# Substitutions in a minibinder for a Methanocalculus ArsR family regulator

The target is an ArsR family transcriptional regulator from Methanocalculus.

Target sequence: MESGVFGTLTPLQDEMVNLLVGVGMKRNVAKVLVFLSELSEASSREIERGTDLRQPEVSIAMRELKEQEWVTFRESKTENKGRPVKIYSIALGLAEITNILEQKKRQEAESQISMINRMRKCIES

Starting binder sequence: SKEVKEERREIFLLRFSIKDLLKELPEIDPDNEDYEELIKEAKEAVEARNEAADNGEATVEKLKKIKKMFKKVDKKAKKVLKEAKKKAA

Backbone model:
């Protein structure tokens, strides 16, 4: 099959991933977030296929997204006695997450400027 | 919206069904006469999806049209693969 014909993310999704990485997000986390943000829900397997990530990479990224409470999950019921399958969905939209990221960056910048001002005071003394 | 996200999920599932079918077909029938047309049709559906994403949030109506494109390719690919498997048997 031709390379790139069935790329996992759209060009717009790829651009968004690059922007998120540019502001400090780990690439695998950004991929999972962007992929999941455009769907109603997805299983871990579907996330692996949609992001072209291996199971351990998805697991790590999902743990971080769950810690931020940006994703949630439900358990699917099966006829078999096997373990229920987790079905993930976005808990917070990209617009809301973008606002959170902006606020964090503003706070970090303010903190760094404050530290620089303290350096100036040390030099003056 | 919820409806937009549900349509996108269905399109996603169809895209990967088609990807799997078009990977398997040349492995079973390397000279299949329908393969190139299927690839062309799949590319057209993917281009429509990408264009919808580039123009911002697509409407449910537009996504349903794109989904029909993917459904058509998926159905045709399944038929072609089924016939190719009979030929190889």
């Amino acid at each position: 099959m031709e390379s790139g014909v069935f790329g996992t993310l759209t060009p717009l999704q790829d651009e968004m991933v690059n922007l998120l990485v540019g502001v400090g997000m780990k690439r695998n986390v950004a991929k999972v977030l962007v992929f999941l943000s455009e769907l109603s829900e997805a299983s871990s397997r579907e996330i692996e296929r949609g992001t072209d990530l291996r199971q351990p990479e998805v697991s790590i990224a999902m743990r971080e997204l769950k810690e931020q409470e940006w994703v949630t999950f439900r358990e699917s019921k099966t006829e078999n006695k096997g373990r229920p399958v987790k079905i993930y969905s976005i808990a917070l939209g990209l617009a809301e997450i973008t606002n959170i990221l902006e606020q964090k960056k503003r706070q970090e910048a303010e903190s760094q400027i404050s530290m620089i001002n303290r350096m100036r005071k040390c030099i003056e003394s | 919206s919820k409806e937009v996200k549900e349509e996108r999920r269905e399109i996603f599932l169809l895209r990967f069904s088609i990807k799997d079918l078009l990977k398997e077909l040349p492995e079973i029938d390397p000279d299949n006469e329908d393969y190139e047309e299927l690839i062309k049709e799949a590319k057209e559906a993917v281009e429509a999806r990408n264009e919808a994403a580039d123009n911002g949030e697509a409407t449910v109506e537009k996504l349903k049209k794109i989904k029909k494109m993917f459904k058509k390719v998926d159905k045709k690919a399944k038929k072609v693969l089924k016939e190719a498997k009979k030929k190889a048997a």

All structures and binding effects described here are computed predictions, and none has been measured in a laboratory.

## R to H at position 8

What happens when R becomes H at position 8, in the binder's first helix?

Prediction: The mutant ranks far higher than the starting design and becomes the running best. Both side chains lie against target E38, so the differences show up elsewhere. Binder R49 gains a salt bridge to E38, and binder N50 and D54 reach target T10, while a few other contacts fade. The compact ring may let the second helix settle more favorably.

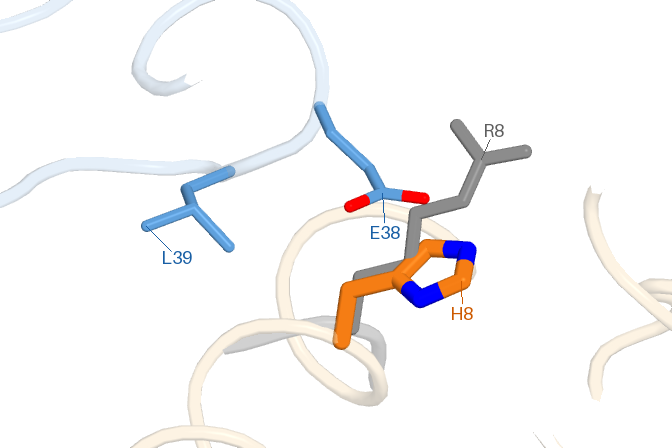
R to H at position 8 beside target E38 and L39, with the old side chain gray, the new one orange and target residues blue. Here and below, any dashes link polar atoms that lie close in one sampled model; the text follows the consensus of the predictions, so the two can differ.

## I to L at position 39

How does the binder respond to I to L at position 39, in its second helix?

Prediction: It ranks about the same, and the running best keeps I39. Isoleucine rests against target E2, whereas leucine meets target V5. That is a more natural hydrophobic partner, but the exchange brings no clear benefit here.

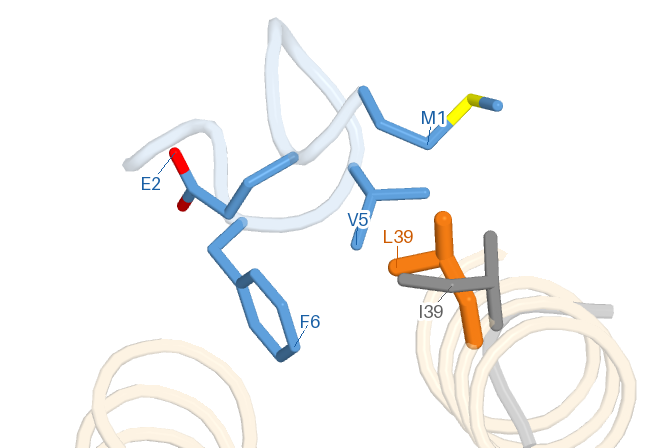
I to L at position 39, with target M1, E2, V5 and F6.

## K to E at position 5

What follows from K to E at position 5, early in the binder's first helix?

Prediction: This mutant ranks far worse and is dropped. Glutamate still lies along target E38, L39 and S40, but the backbone-to-backbone hydrogen bond with S40 disappears. The substitution also puts a negative charge beside E38, and repulsion may be what disturbs the fit.

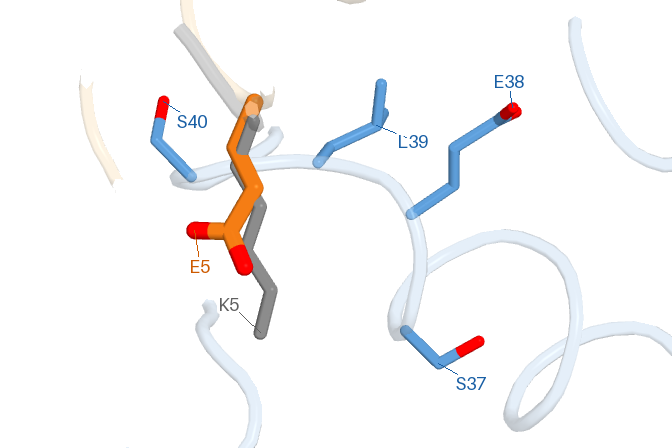
K to E at position 5, with target S37, E38, L39 and S40.

## F to M at position 16

How does F to M at position 16, midway along the binder's first helix, fare?

Prediction: The mutant ranks better and is the new running best. Phenylalanine touches target T8 and R49, while methionine keeps only R49. Binder F12 now reaches target L39, and binder R49 takes up contact with target T10 as binder D54 loses it. A slimmer, flexible side chain may give its neighbors room to adjust.

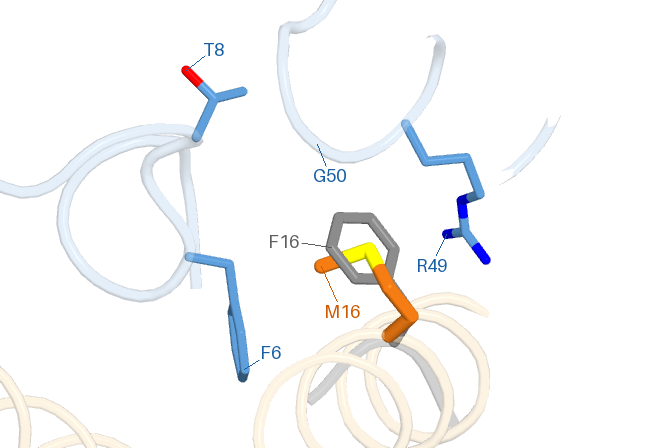
F to M at position 16, with target F6, T8, R49 and G50.

## R to Y at position 9

What does R to Y at binder position 9 do?

Prediction: The ranking is essentially unchanged, so R9 stays. Arginine forms a salt bridge with target E46 and a hydrogen bond to the backbone of E41. Tyrosine instead lies against target L39, E41 and E46 and hydrogen bonds to E46. These new interactions seem to offset the lost ones, suggesting that a positive charge is optional here.

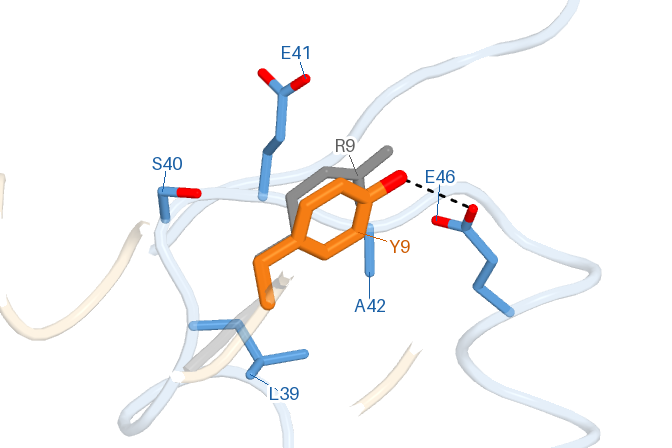
R to Y at position 9, with target L39, S40, E41, A42 and E46.

## H to N at position 8

Where does H to N at binder position 8 leave the design?

Prediction: It ranks lower, and H8 is retained. Asparagine makes a hydrogen bond to the backbone of target E38 in place of the ring's close contact with that residue. Binder L13 also loses target E46, and binder R49 loses target T10. The new bond apparently cannot make up for the lost packing.

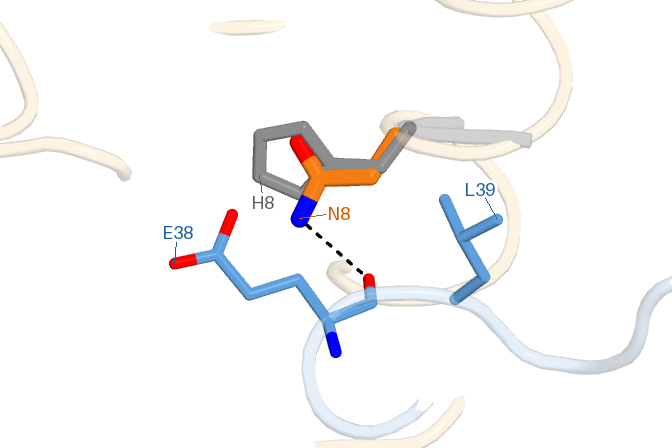
H to N at position 8, with target E38 and L39.

## I to L at position 39, with M16 present

What does I to L at position 39 do in a binder that now carries M16?

Prediction: The mutant ranks higher and takes over as the running best. Isoleucine only grazes target M1 in this setting, while leucine sits against target V5, and binder D54 regains its hydrogen bond to target T10. The same substitution was neutral before, so its value appears to depend on the rest of the interface.

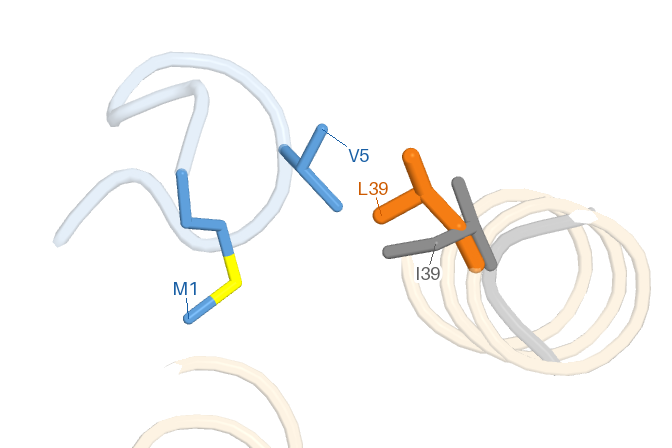
I to L at position 39, with target M1 and V5.

## K to L at position 2 and P to E at position 26

What comes of pairing K to L at position 2 with P to E at position 26, at opposite ends of the binder's first helix?

Prediction: The double mutant ranks better, and both substitutions join the running best. Neither old residue has a lasting contact with the target. L2 now rests on target S40, and E26 just brushes target M1. Binder R15 and R49 gain hydrogen bonds to the target backbone at V5 and T8, respectively. The leucine contact could help, as could removing a proline from a helix, but this mutant cannot separate the two.

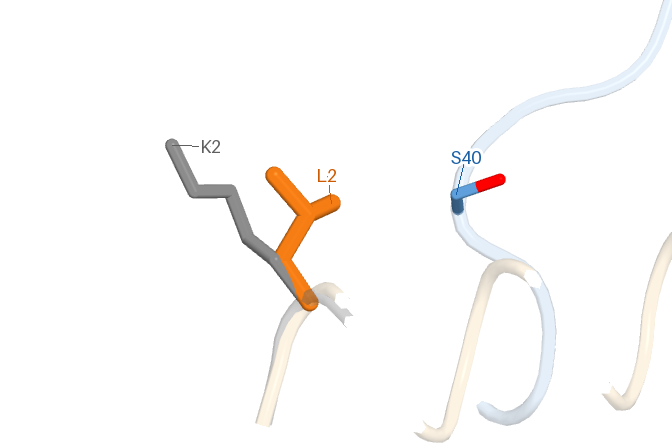
K to L at position 2, with target S40.

## F to V at position 12 and M to K at position 16

How does the binder take F to V at position 12 together with M to K at position 16?

Prediction: It ranks far lower, and neither substitution is kept. In the running best, F12 nestles among target T8, F35, E46 and G50, and M16 leans on target R49. The mutant cannot be placed reliably on the target, so its contacts are unknown. Valine could leave a gap and lysine could repel target R49, and either or both may be responsible.

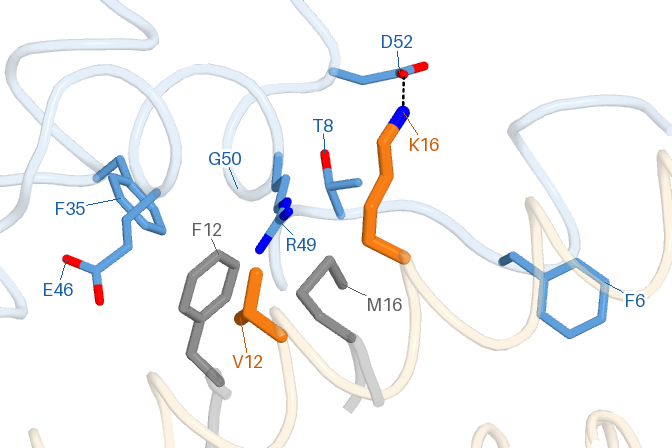
F to V at position 12 and M to K at position 16, with target F6, T8, F35, E46, R49, G50 and D52.

## D to E at position 54

What is the effect of D to E at position 54, in the binder's second helix?

Prediction: The mutant ranks worse, so D54 remains. Aspartate fits against target T10 and L12, hydrogen bonding to T10 and to the L12 backbone. Glutamate loses all of this and only skims target P11. The charge is the same, which suggests that these bonds depend on the shorter side chain's reach.

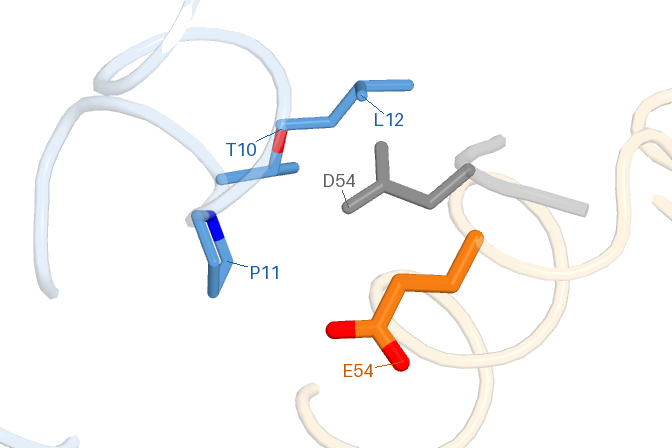
D to E at position 54, with target T10, P11 and L12.

## E to A at position 26

How does E to A at binder position 26 compare with the running best?

Prediction: The two rank about level, and E26 is kept. Alanine gives up the faint contact with target M1 at no evident cost. The glutamate side chain therefore seems to contribute little to the earlier double mutant's gain.

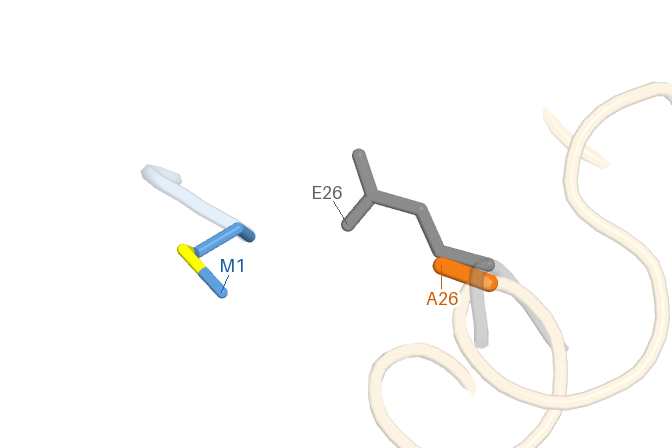
E to A at position 26, with target M1.

## H to R at position 8

What happens with H to R at position 8, which restores the binder's original residue?

Prediction: The mutant ranks far worse, and the running best keeps H8. By now histidine both touches and hydrogen bonds to target E38, whereas arginine only touches it. Binder F12 and R49 lose their contacts with target T8, and binder R15 its bond to the V5 backbone. Although arginine's charge complements E38, the ring's shape appears to matter more.

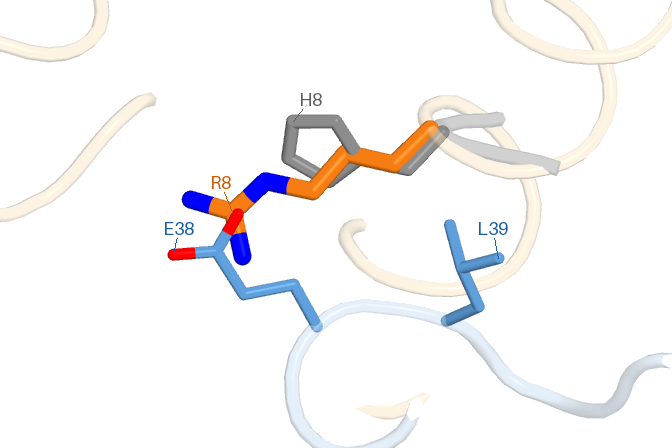
H to R at position 8, with target E38 and L39.

## F to I at position 12

What results from F to I at binder position 12?

Prediction: This substitution ranks far lower and is discarded. No dependable binding arrangement emerges for the mutant. Isoleucine is hydrophobic, but its short, branched shape probably cannot span target T8, F35, E46 and G50 as the flat ring does. This hints that valine could have been enough to upset the earlier double mutant, though it says nothing about K16.

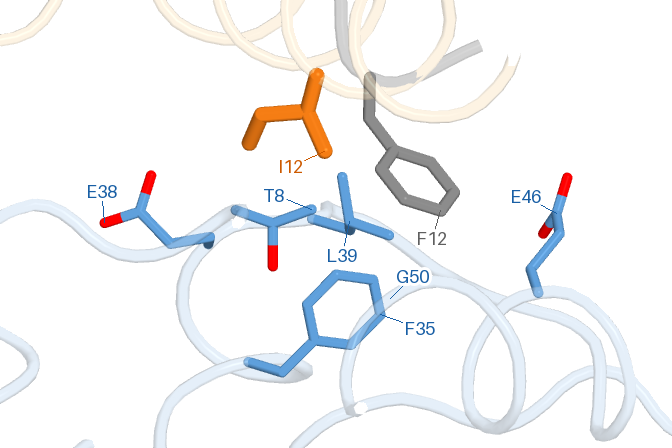
F to I at position 12, with target T8, F35, E38, L39, E46 and G50.

## E to M at position 26

What difference does E to M at binder position 26 make?

Prediction: The ranking hardly moves, and the running best is unchanged. Methionine finds no stable partner on the target, and binder K23 slips away from target M1. With glutamate, alanine and methionine ranking alike, this position appears to lie outside the working interface.

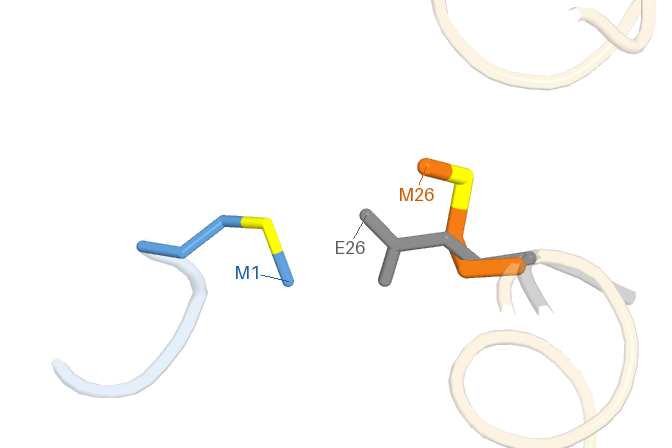
E to M at position 26, with target M1.

## F to Y at position 12

How does the design do with F to Y at binder position 12?

Prediction: It ranks worse, so F12 stays, though the drop is smaller than with isoleucine. Tyrosine keeps the contacts with target T8, F35, E46 and G50 and adds hydrogen bonds to the backbone of E46 and G50. The contacts alone do not explain the decline. Perhaps the hydroxyl crowds the site, or costs more to strip of water than its bonds repay.

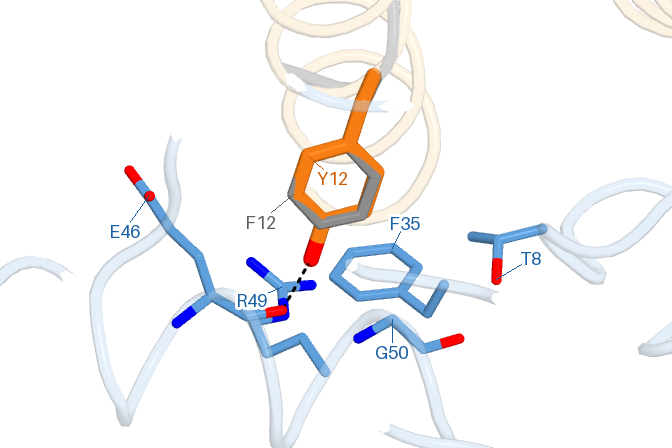
F to Y at position 12, with target T8, F35, E46, R49 and G50.

## K to R at position 23

What does K to R at position 23, late in the binder's first helix, change?

Prediction: The mutant ranks much the same and is not adopted. Both side chains lie against target M1. Arginine also brings its positive charge near target R49, without a noticeable net penalty.

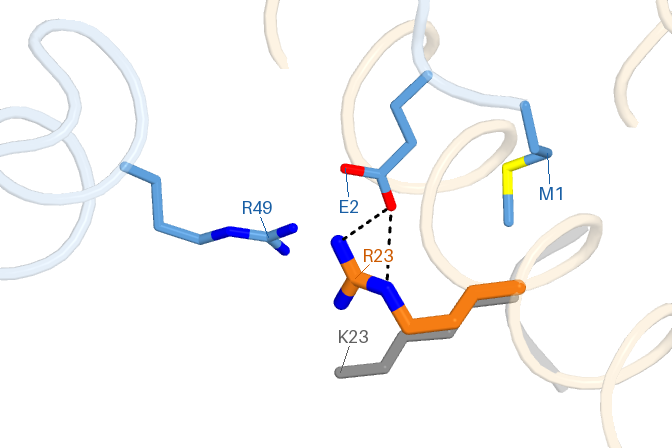
K to R at position 23, with target M1, E2 and R49.

## V to F at position 46

What comes of V to F at position 46, in the binder's second helix?

Prediction: It ranks on a par with the running best, which retains V46. Valine scarcely reaches target V5, while phenylalanine presses against both V5 and F6. Among other shifts, however, binder I18 and K19 lose their hold on F6. The larger ring seems to trade one set of contacts for another.

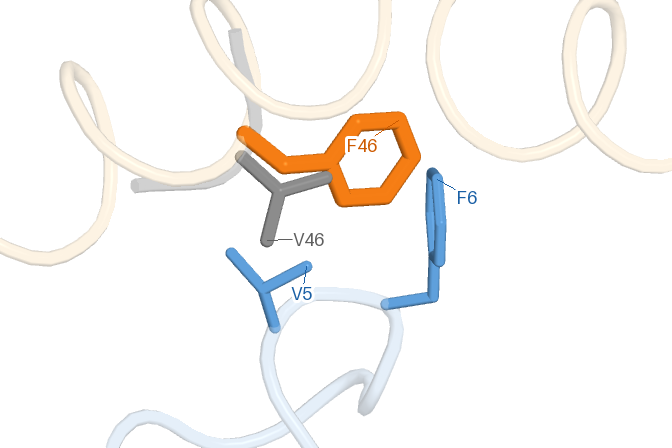
V to F at position 46, with target V5 and F6.

## K to R at position 5 and D to A at position 54

How does the binder fare with K to R at position 5 alongside D to A at position 54?

Prediction: The pair ranks lower, and both substitutions are left out. R5 preserves lysine's contacts with target E38, L39 and S40, including the backbone hydrogen bond. A54 loses aspartate's grip on target T10 and L12. That loss is the likelier cause, given the result with glutamate at position 54, but neither substitution is tested alone.

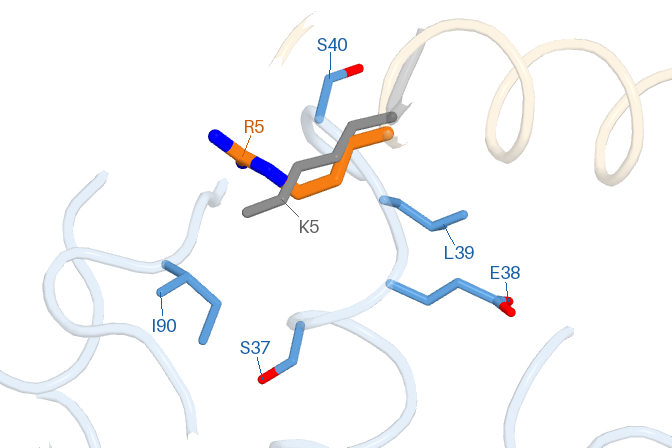
K to R at position 5, with target S37, E38, L39, S40 and I90.

## The final design

The best design overall carries K to L at position 2, R to H at position 8, F to M at position 16, P to E at position 26 and I to L at position 39. It ranks far higher than the starting design, and its interface is predicted with confidence.

Final binder sequence: SLEVKEEHREIFLLRMSIKDLLKELEEIDPDNEDYEELLKEAKEAVEARNEAADNGEATVEKLKKIKKMFKKVDKKAKKVLKEAKKKAA

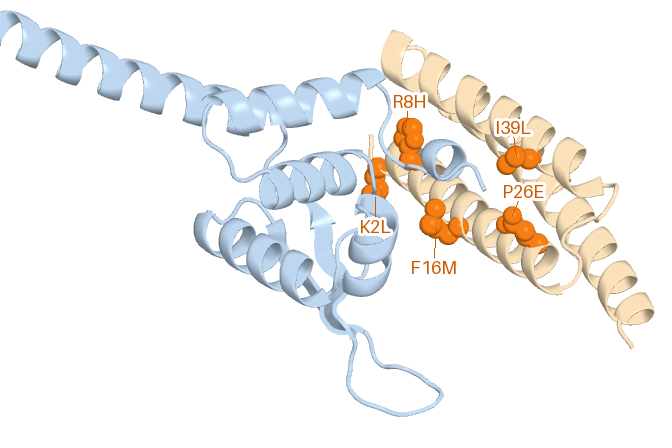
The whole final complex, with the target pale blue, the binder pale orange and the side chains that differ from the start as orange spheres.

## What this target wants from a binder

Along the binder's first helix, the predictions favor phenylalanine at position 12, beside target F35 and G50, and histidine at position 8, against target E38. They favor lysine over glutamate at position 5 and flexible methionine over phenylalanine at position 16. Position 9 accepts arginine or tyrosine, each able to engage target E46. Binder I18 and L22 cover target F6, and binder D20 pairs with target R49, although these positions are never varied.

On the second helix, the predictions favor a short aspartate at position 54 to hydrogen bond with target T10 and L12. Leucine at position 39, against target V5, helps once M16 is present. Leucine at position 2 is supported only together with the replacement of P26, and binder positions 23, 26 and 46 tolerate the alternatives tried.

The choices predicted to cost most are a branched aliphatic residue at position 12, arginine at position 8 and glutamate at position 5. Tyrosine at 12, asparagine at 8 and glutamate at 54 are also disfavored. At these sensitive positions, a side chain's fit appears to count for more than an added hydrogen bond.